# A nanobody against a DUF3173 family protein

The chemical problem at this site was a surface on which greasy and charged groups lay side by side. The target, a DUF3173 family protein from Streptococcaceae, offered helices bearing leucines and an isoleucine among acids, bases and amides, with two tyrosines in loops. A binder had to cover nonpolar surface while accommodating polar neighbours that would otherwise be satisfied by water.

The target sequence was: MIILVDKNDLMQLTGYSKTQSQNLIRRAKEKLVLEGLDWYKNKAIGRVPILAVEEILGYPIRNDTIEDVEKVG

The starting nanobody (VHH) was: QVQLQESGGGLVQAGGSLRLSCKASGITGGILRMTWYRQAPGKERELVALIIDDDFIITVDSVKGRFTISRDNVQNTVYLEMNNLKPEDTAVYYCNALDRRTFRNYWGQGTQVTVSS

Structure prediction before any mutation:
Amino acid sequence: MIILVDKNDLMQLTGYSKTQSQNLIRRAKEKLVLEGLDWYKNKAIGRVPILAVEEILGYPIRNDTIEDVEKVG
Amino acid sequence: QVQLQESGGGLVQAGGSLRLSCKASGITGGILRMTWYRQAPGKERELVALIIDDDFIITVDSVKGRFTISRDNVQNTVYLEMNNLKPEDTAVYYCNALDRRTFRNYWGQGTQVTVSS
């Protein structure tokens, strides 16, 4: 299951500022475009896979939430 | 061709200070993120601090207020200023850089920090 996050989800999960969360979304979209997912060129797209954000950060986001998803699945 | 060189590690008494440096060379597209990780014997590697671009800084709670990350974009160098060191800070500290153009990660070989009580 792919978990998608937007700016507000990141702020809730991480406590990062609005500007920091927007930066992460933008950089994640840039990476996804490099990987061939051209629809992320669309500025209106505000949700990205959480794993793409984690690749920008270099560490996992809120393991509790991810573990809960796996337990439910 | 890409090389990350850590320096500044060593043995220090509790309460002391060290400054770690990591110089990146061969990254021609620029550096998106610079990160310090650490790994104590028998433990998983963990984040210490990171800087994305020039001003998006994350420092983990266990070292917040004691450690400060900064970068020098002219020298392609990231620093970790470590103050009020504690024995639990003992670890090998690794530098990591994320290439802005390719999104590839590069790692240094690590520098040992040992804090005696």

All structures and outcomes here were computed predictions, and real binding may differ. Residues are numbered sequentially along each chain, and mutations always refer to the binder.

In the starting model, CDR1 placed L32 against target R27 and I56, while binder R33 hydrogen-bonded to the backbone of target E55 and I56. In CDR2, D53 engaged target N23 and R27, F56 covered the patch around target Q20, and L50 and I58 met target Y59. CDR3 brought L98 and F103 onto target I56, with binder R100 near target R27. Framework Y37 and L47 reached target G58 and Y59, respectively.

1. The binder carrying L98R was predicted to fall far short of the starting design. In CDR3, L98 had rested against target I56, and with arginine there the model could not place the binder reliably. A long, charged side chain was probably a poor partner for that nonpolar surface.

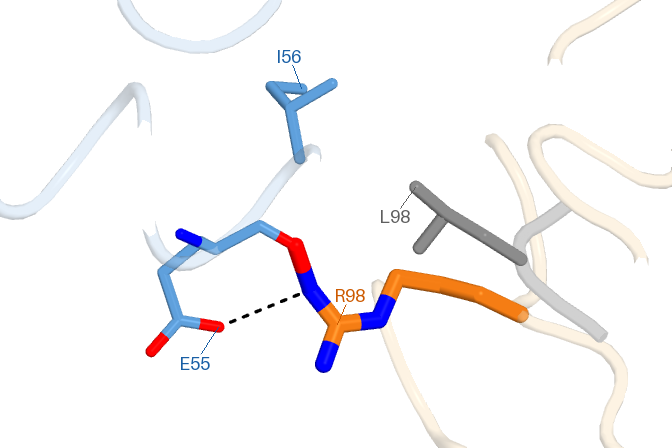
L98R is shown near target E55 and I56, with the old side chain in gray, the new one in orange and target residues in blue. In every panel, a dashed line is a polar contact in that particular model; a bond that most other predictions lack is treated as absent in the text.

2. As for M34W, the binder ended up with better predicted binding and became the running best. Neither methionine nor tryptophan at this CDR1 position made a lasting contact with the target, but neighbouring R33 gained packing against target I56. The larger side chain may have acted indirectly, by adjusting how the loop sat.

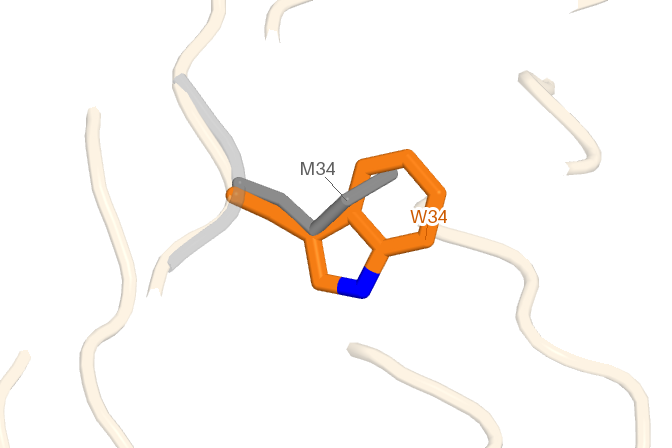
M34W is shown, with no target residue close enough to be drawn.

3. Scoring F56S suggested far poorer binding than the running best. The CDR2 phenylalanine had covered target Y16, Q20, N23 and L24, whereas serine only touched Y16 and hydrogen-bonded to Q20. Binder D53 also lost its hydrogen bond to target N23. In this setting, one new polar contact apparently could not repay the loss of the ring.

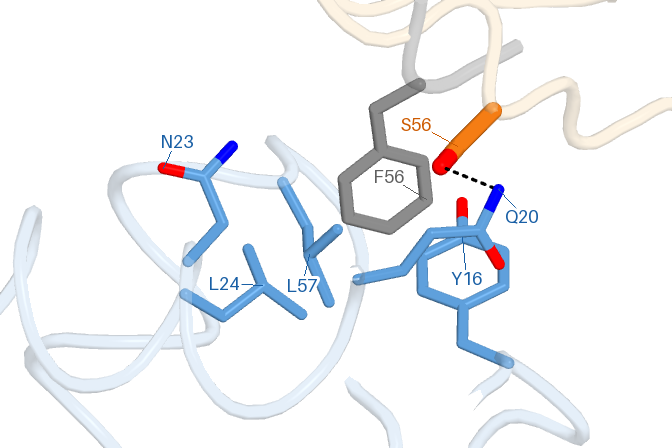
F56S is shown with target Y16, Q20, N23, L24 and L57.

4. The mutant carrying R33V/L98Y/R100Q was predicted to underperform the running best by a wide margin. It had no dependable pose. Previously, binder R33 had bonded to the backbone of target I56, binder L98 had leaned on that residue, and binder R100 had sat near target R27. Valine has no side-chain hydrogen-bond donor, but the three effects could not be separated.

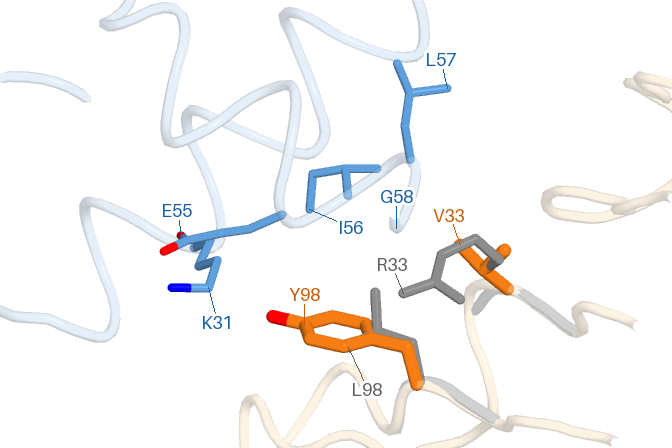
R33V and L98Y are overlaid on the earlier pose, beside target K31, E55, I56, L57 and G58.

5. As for I52L, the binder was expected to bind worse. The CDR2 isoleucine had grazed target N23, L24, I56 and L57, while leucine grazed only I56. Binder D53 lost its bond to target N23, and binder F56 its contact with target L24. Moving the side chain's branch point may have unsettled these neighbours in the loop as it then stood.

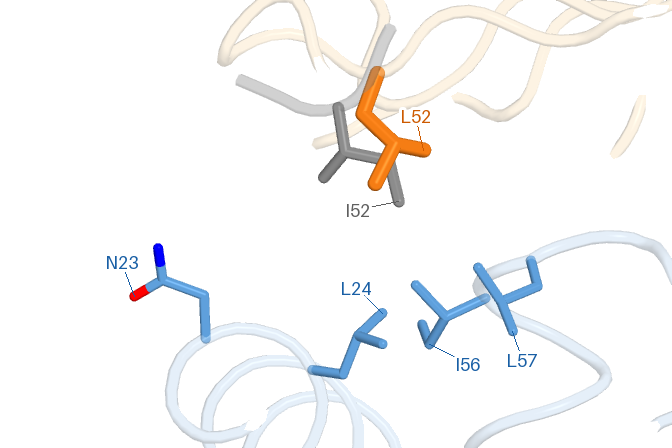
I52L is shown with target N23, L24, I56 and L57.

6. Scoring F103Y suggested poorer binding. The CDR3 phenylalanine had lain against target E30, K31, L34 and I56. Tyrosine kept the last three contacts and hydrogen-bonded to E30, while binder D53 lost its bond to target N23. A hydroxyl must give up water to enter an interface, and the new bond perhaps did not cover that cost.

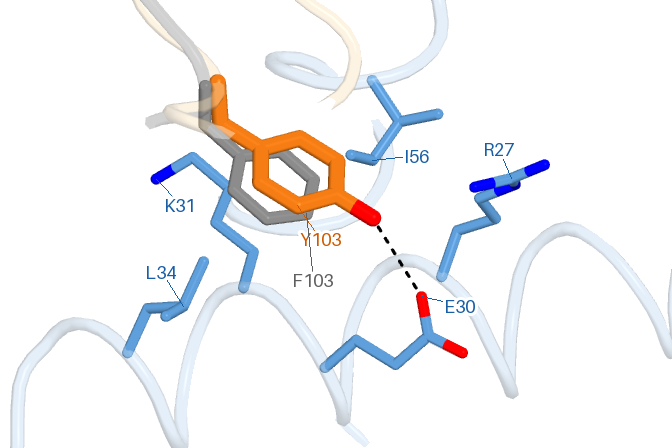
F103Y is shown with target R27, E30, K31, L34 and I56.

7. With R33L, the binder was predicted to trail far behind the running best. The CDR1 arginine had hydrogen-bonded to the backbone of target I56 and pressed against I56 and L57; the mutant found no convincing placement. Leucine offered nonpolar bulk but no donor for a backbone carbonyl, which suggested that arginine's reach and polar tip mattered.

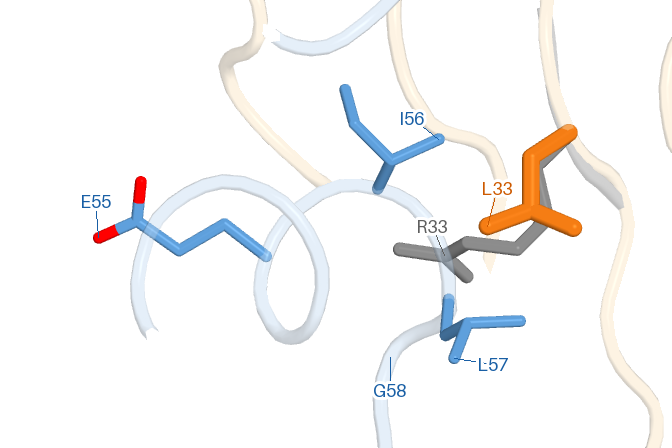
R33L is overlaid on the earlier pose, beside target E55, I56, L57 and G58.

8. As for F103L, modelled binding ended up much worse. Where the ring had spanned target E30, K31, L34 and I56, leucine left the whole pose uncertain. Being hydrophobic was apparently not enough here, and a broad, flat face probably fitted this helical surface better than a branched chain.

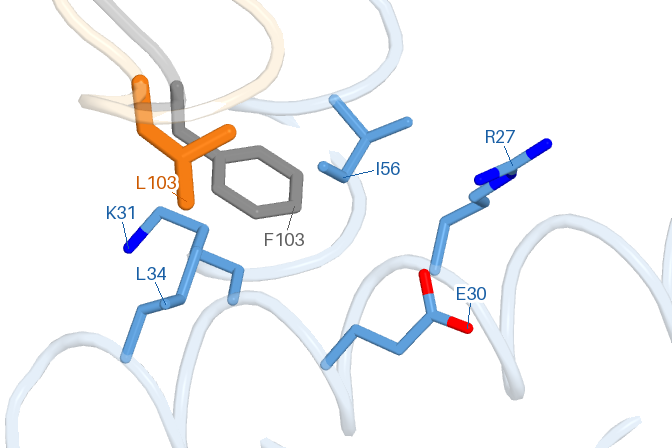
F103L is shown with target R27, E30, K31, L34 and I56.

9. Scoring I57P/L98W/R101L pointed to far weaker binding. Binder I57 in CDR2 and R101 in CDR3 had only brushed target Q20 and L34, respectively, while binder L98 had sat against target I56. No trustworthy pose remained. Proline could have strained CDR2, or tryptophan could have crowded the interface, but neither was tested alone.

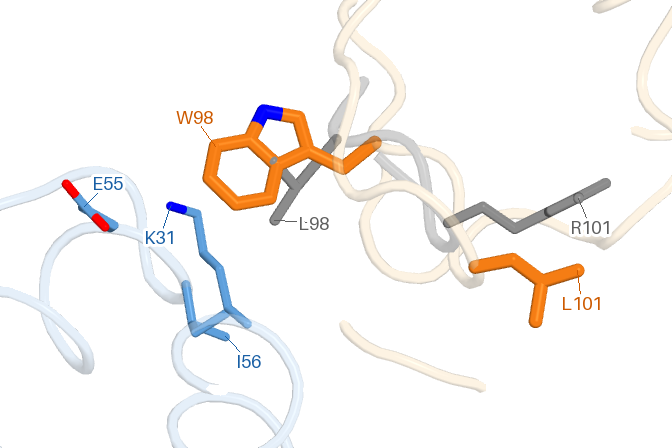
L98W and R101L are shown with target K31, E55 and I56.

10. The binder carrying I52L/F56S/I58T was predicted to outperform the running best, and these CDR2 mutations were carried forward with M34W. Binder L52 now packed against target L57, and binder S56 touched target Y16 and Q20, hydrogen-bonding to the latter. Where I58 had simply rested on target Y16, threonine hydrogen-bonded to it and contacted target Y59. Binder D54 replaced D53 as the partner of target N23, binder R100 came against target R27, and binder R33 lost its packing on target I56. Since I52L and F56S had each hurt alone, the gain seemed to depend on the combination, perhaps through a reseating of the loop.

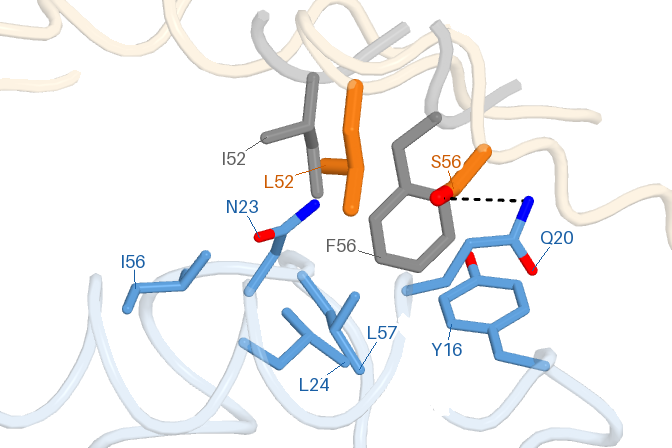
F56S and I52L are shown with target Y16, Q20, N23, L24, I56 and L57.

11. As for F103G, predicted binding dropped far below that of the new running best. The phenylalanine had been touching target E30, K31 and I56, and without it the binder could not be positioned with confidence. Glycine removed the entire packing surface and may also have loosened CDR3.

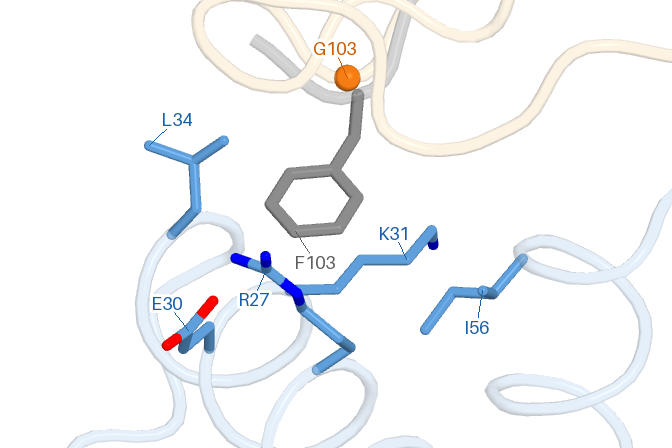
F103G is overlaid on the earlier pose, beside target R27, E30, K31, L34 and I56.

12. Scoring L32M/L50I/T58N suggested much poorer binding. Binder L32 had contacted target R27, binder L50 had met target L57 and Y59, and binder T58 had engaged both target Y16 and Y59. The mutant gave no reliable complex. Each mutation roughly preserved polarity while changing shape, so fit was a plausible problem, though no single position could be blamed.

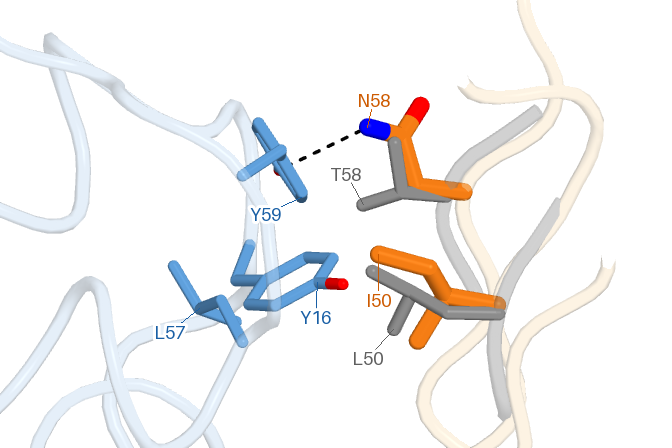
L50I and T58N are shown with target Y16, L57 and Y59.

13. The mutant carrying D53E/T58A/L98N was computed to perform far below the running best. Its placement was unresolved. The mutations lengthened the acid paired with target R27, removed the hydroxyl bonded to target Y16, and put an amide where leucine had met target I56. Any of these could have contributed.

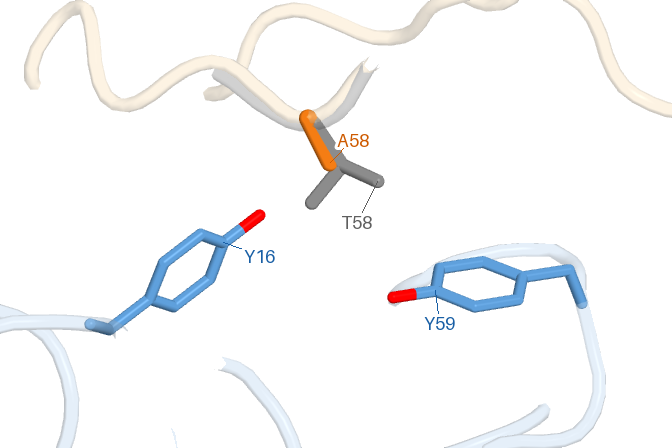
T58A is overlaid on the earlier pose, beside target Y16 and Y59.

14. As for D53E alone, the binder was expected to bind far worse. The CDR2 aspartate had formed a salt bridge with target R27, but glutamate held no consistent target contact, and the pose shifted. Because the charge was unchanged, the likely problem was geometry, with one extra methylene displacing the carboxylate.

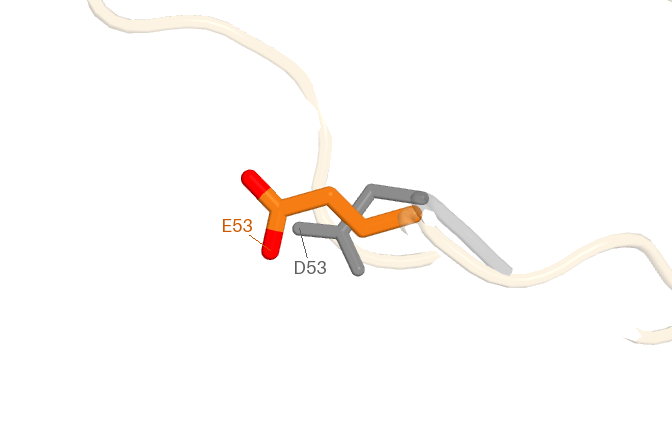
D53E is shown with the old binder laid onto the new pose and no target residue close enough to be drawn.

15. Scoring F103H indicated a large loss of predicted binding. The contacts with target E30, K31 and I56 gave way to an uncertain pose. Histidine kept a flat ring, but a smaller and more polar one, which presumably matched the isoleucine and the carbon stems of those charged residues less well.

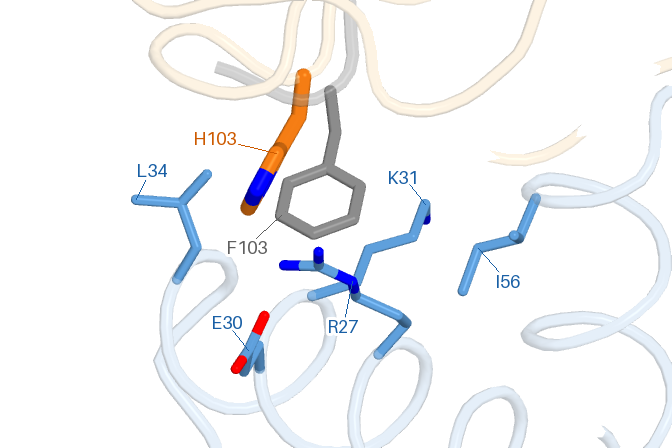
F103H is overlaid on the earlier pose, beside target R27, E30, K31, L34 and I56.

16. With R100G, the binder was predicted to surpass the running best, and the mutation was kept. The CDR3 arginine had lain against target R27, putting two positive charges together, whereas glycine only skimmed it. Binder L32 and R33 both regained packing against target I56. Relief of repulsion was a likely explanation, although extra room or backbone freedom could also have helped.

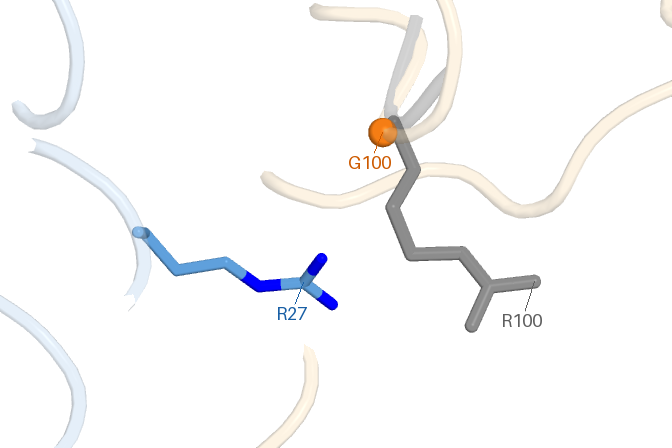
R100G is shown with target R27.

17. As for L32I/R33Y/D53A, modelled binding ended up far worse. Binder L32 had touched target R27 and I56, binder R33 had bonded to the backbone of target E55 and I56, and binder D53 had paired with target R27. No credible pose survived. Losses at positions 33 and 53 would fit the earlier single mutants, but the share of each mutation remained unknown.

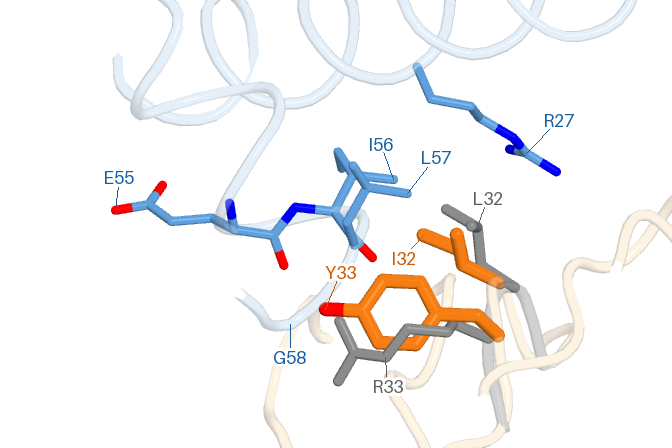
R33Y and L32I are overlaid on the earlier pose, beside target R27, E55, I56, L57 and G58.

18. Scoring L50W suggested much weaker binding. The CDR2 leucine had nestled against target Y59, and with tryptophan the model could not settle on an arrangement. Although aromatic rings often pack well together, the indole was probably too large for the available space.

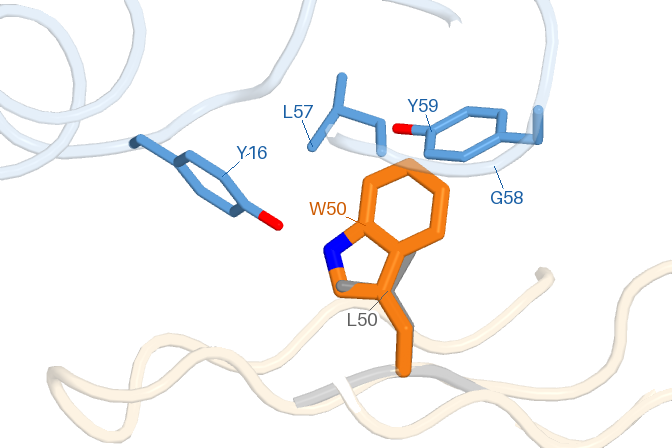
L50W is overlaid on the earlier pose, beside target Y16, L57, G58 and Y59.

19. The binder carrying R33L/S56D/F103V was predicted to do far worse than the running best. It lacked a well-defined pose, having given up the arginine that bonded to the target backbone, the serine that bonded to target Q20, and the ring against target E30, K31 and I56. R33L had already been very costly alone, so this said little about the other two mutations.

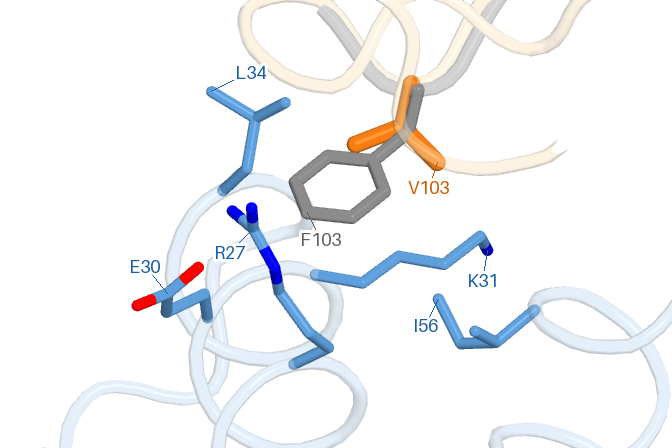
F103V is overlaid on the earlier pose, beside target R27, E30, K31, L34 and I56.

The best design overall was mutant 16, which carried M34W/I52L/F56S/I58T/R100G. Its interface was modelled with confidence, and it was predicted to bind far better than the starting nanobody.

Its sequence was: QVQLQESGGGLVQAGGSLRLSCKASGITGGILRWTWYRQAPGKERELVALILDDDSITTVDSVKGRFTISRDNVQNTVYLEMNNLKPEDTAVYYCNALDGRTFRNYWGQGTQVTVSS

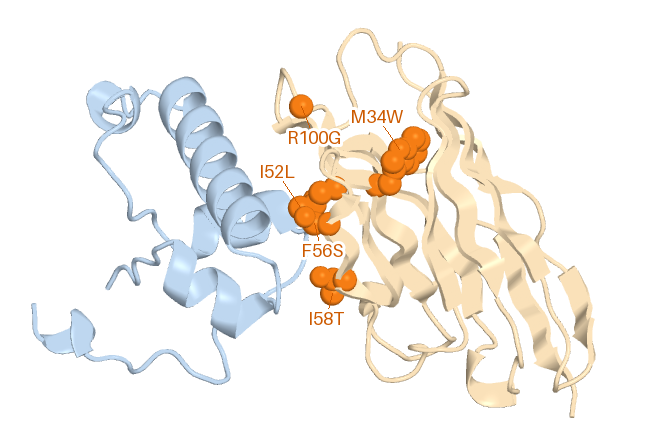
The final complex is shown with the target in pale blue, the binder in pale orange and the side chains that differ from the start as orange spheres.

The predictions favored a binder that surrounded target I56 with L32, R33, L98 and F103. At binder position 33 they preferred arginine, which reached the backbone of target E55 and I56. At position 103 they preferred phenylalanine, with tyrosine worse and leucine, histidine and glycine far worse. Near target R27, they favored a short acid at binder position 53 and glycine over arginine at position 100.

Along the target's loops, the preferred design kept binder Y37 bonded to the backbone of target G58, and binder L47 and L50 against target Y59. Small hydroxyl side chains at binder positions 56 and 58 suited target Q20 and Y16 when introduced together with leucine at 52. Tryptophan at binder position 34 helped without a steady target contact of its own.

The predictions argued against putting arginine at binder position 98, enlarging position 50 to tryptophan, lengthening the acid at 53, or introducing I52L or F56S alone. On this mixed surface they favored close matching of shape as well as polarity, with neighbouring CDR2 residues judged as a set.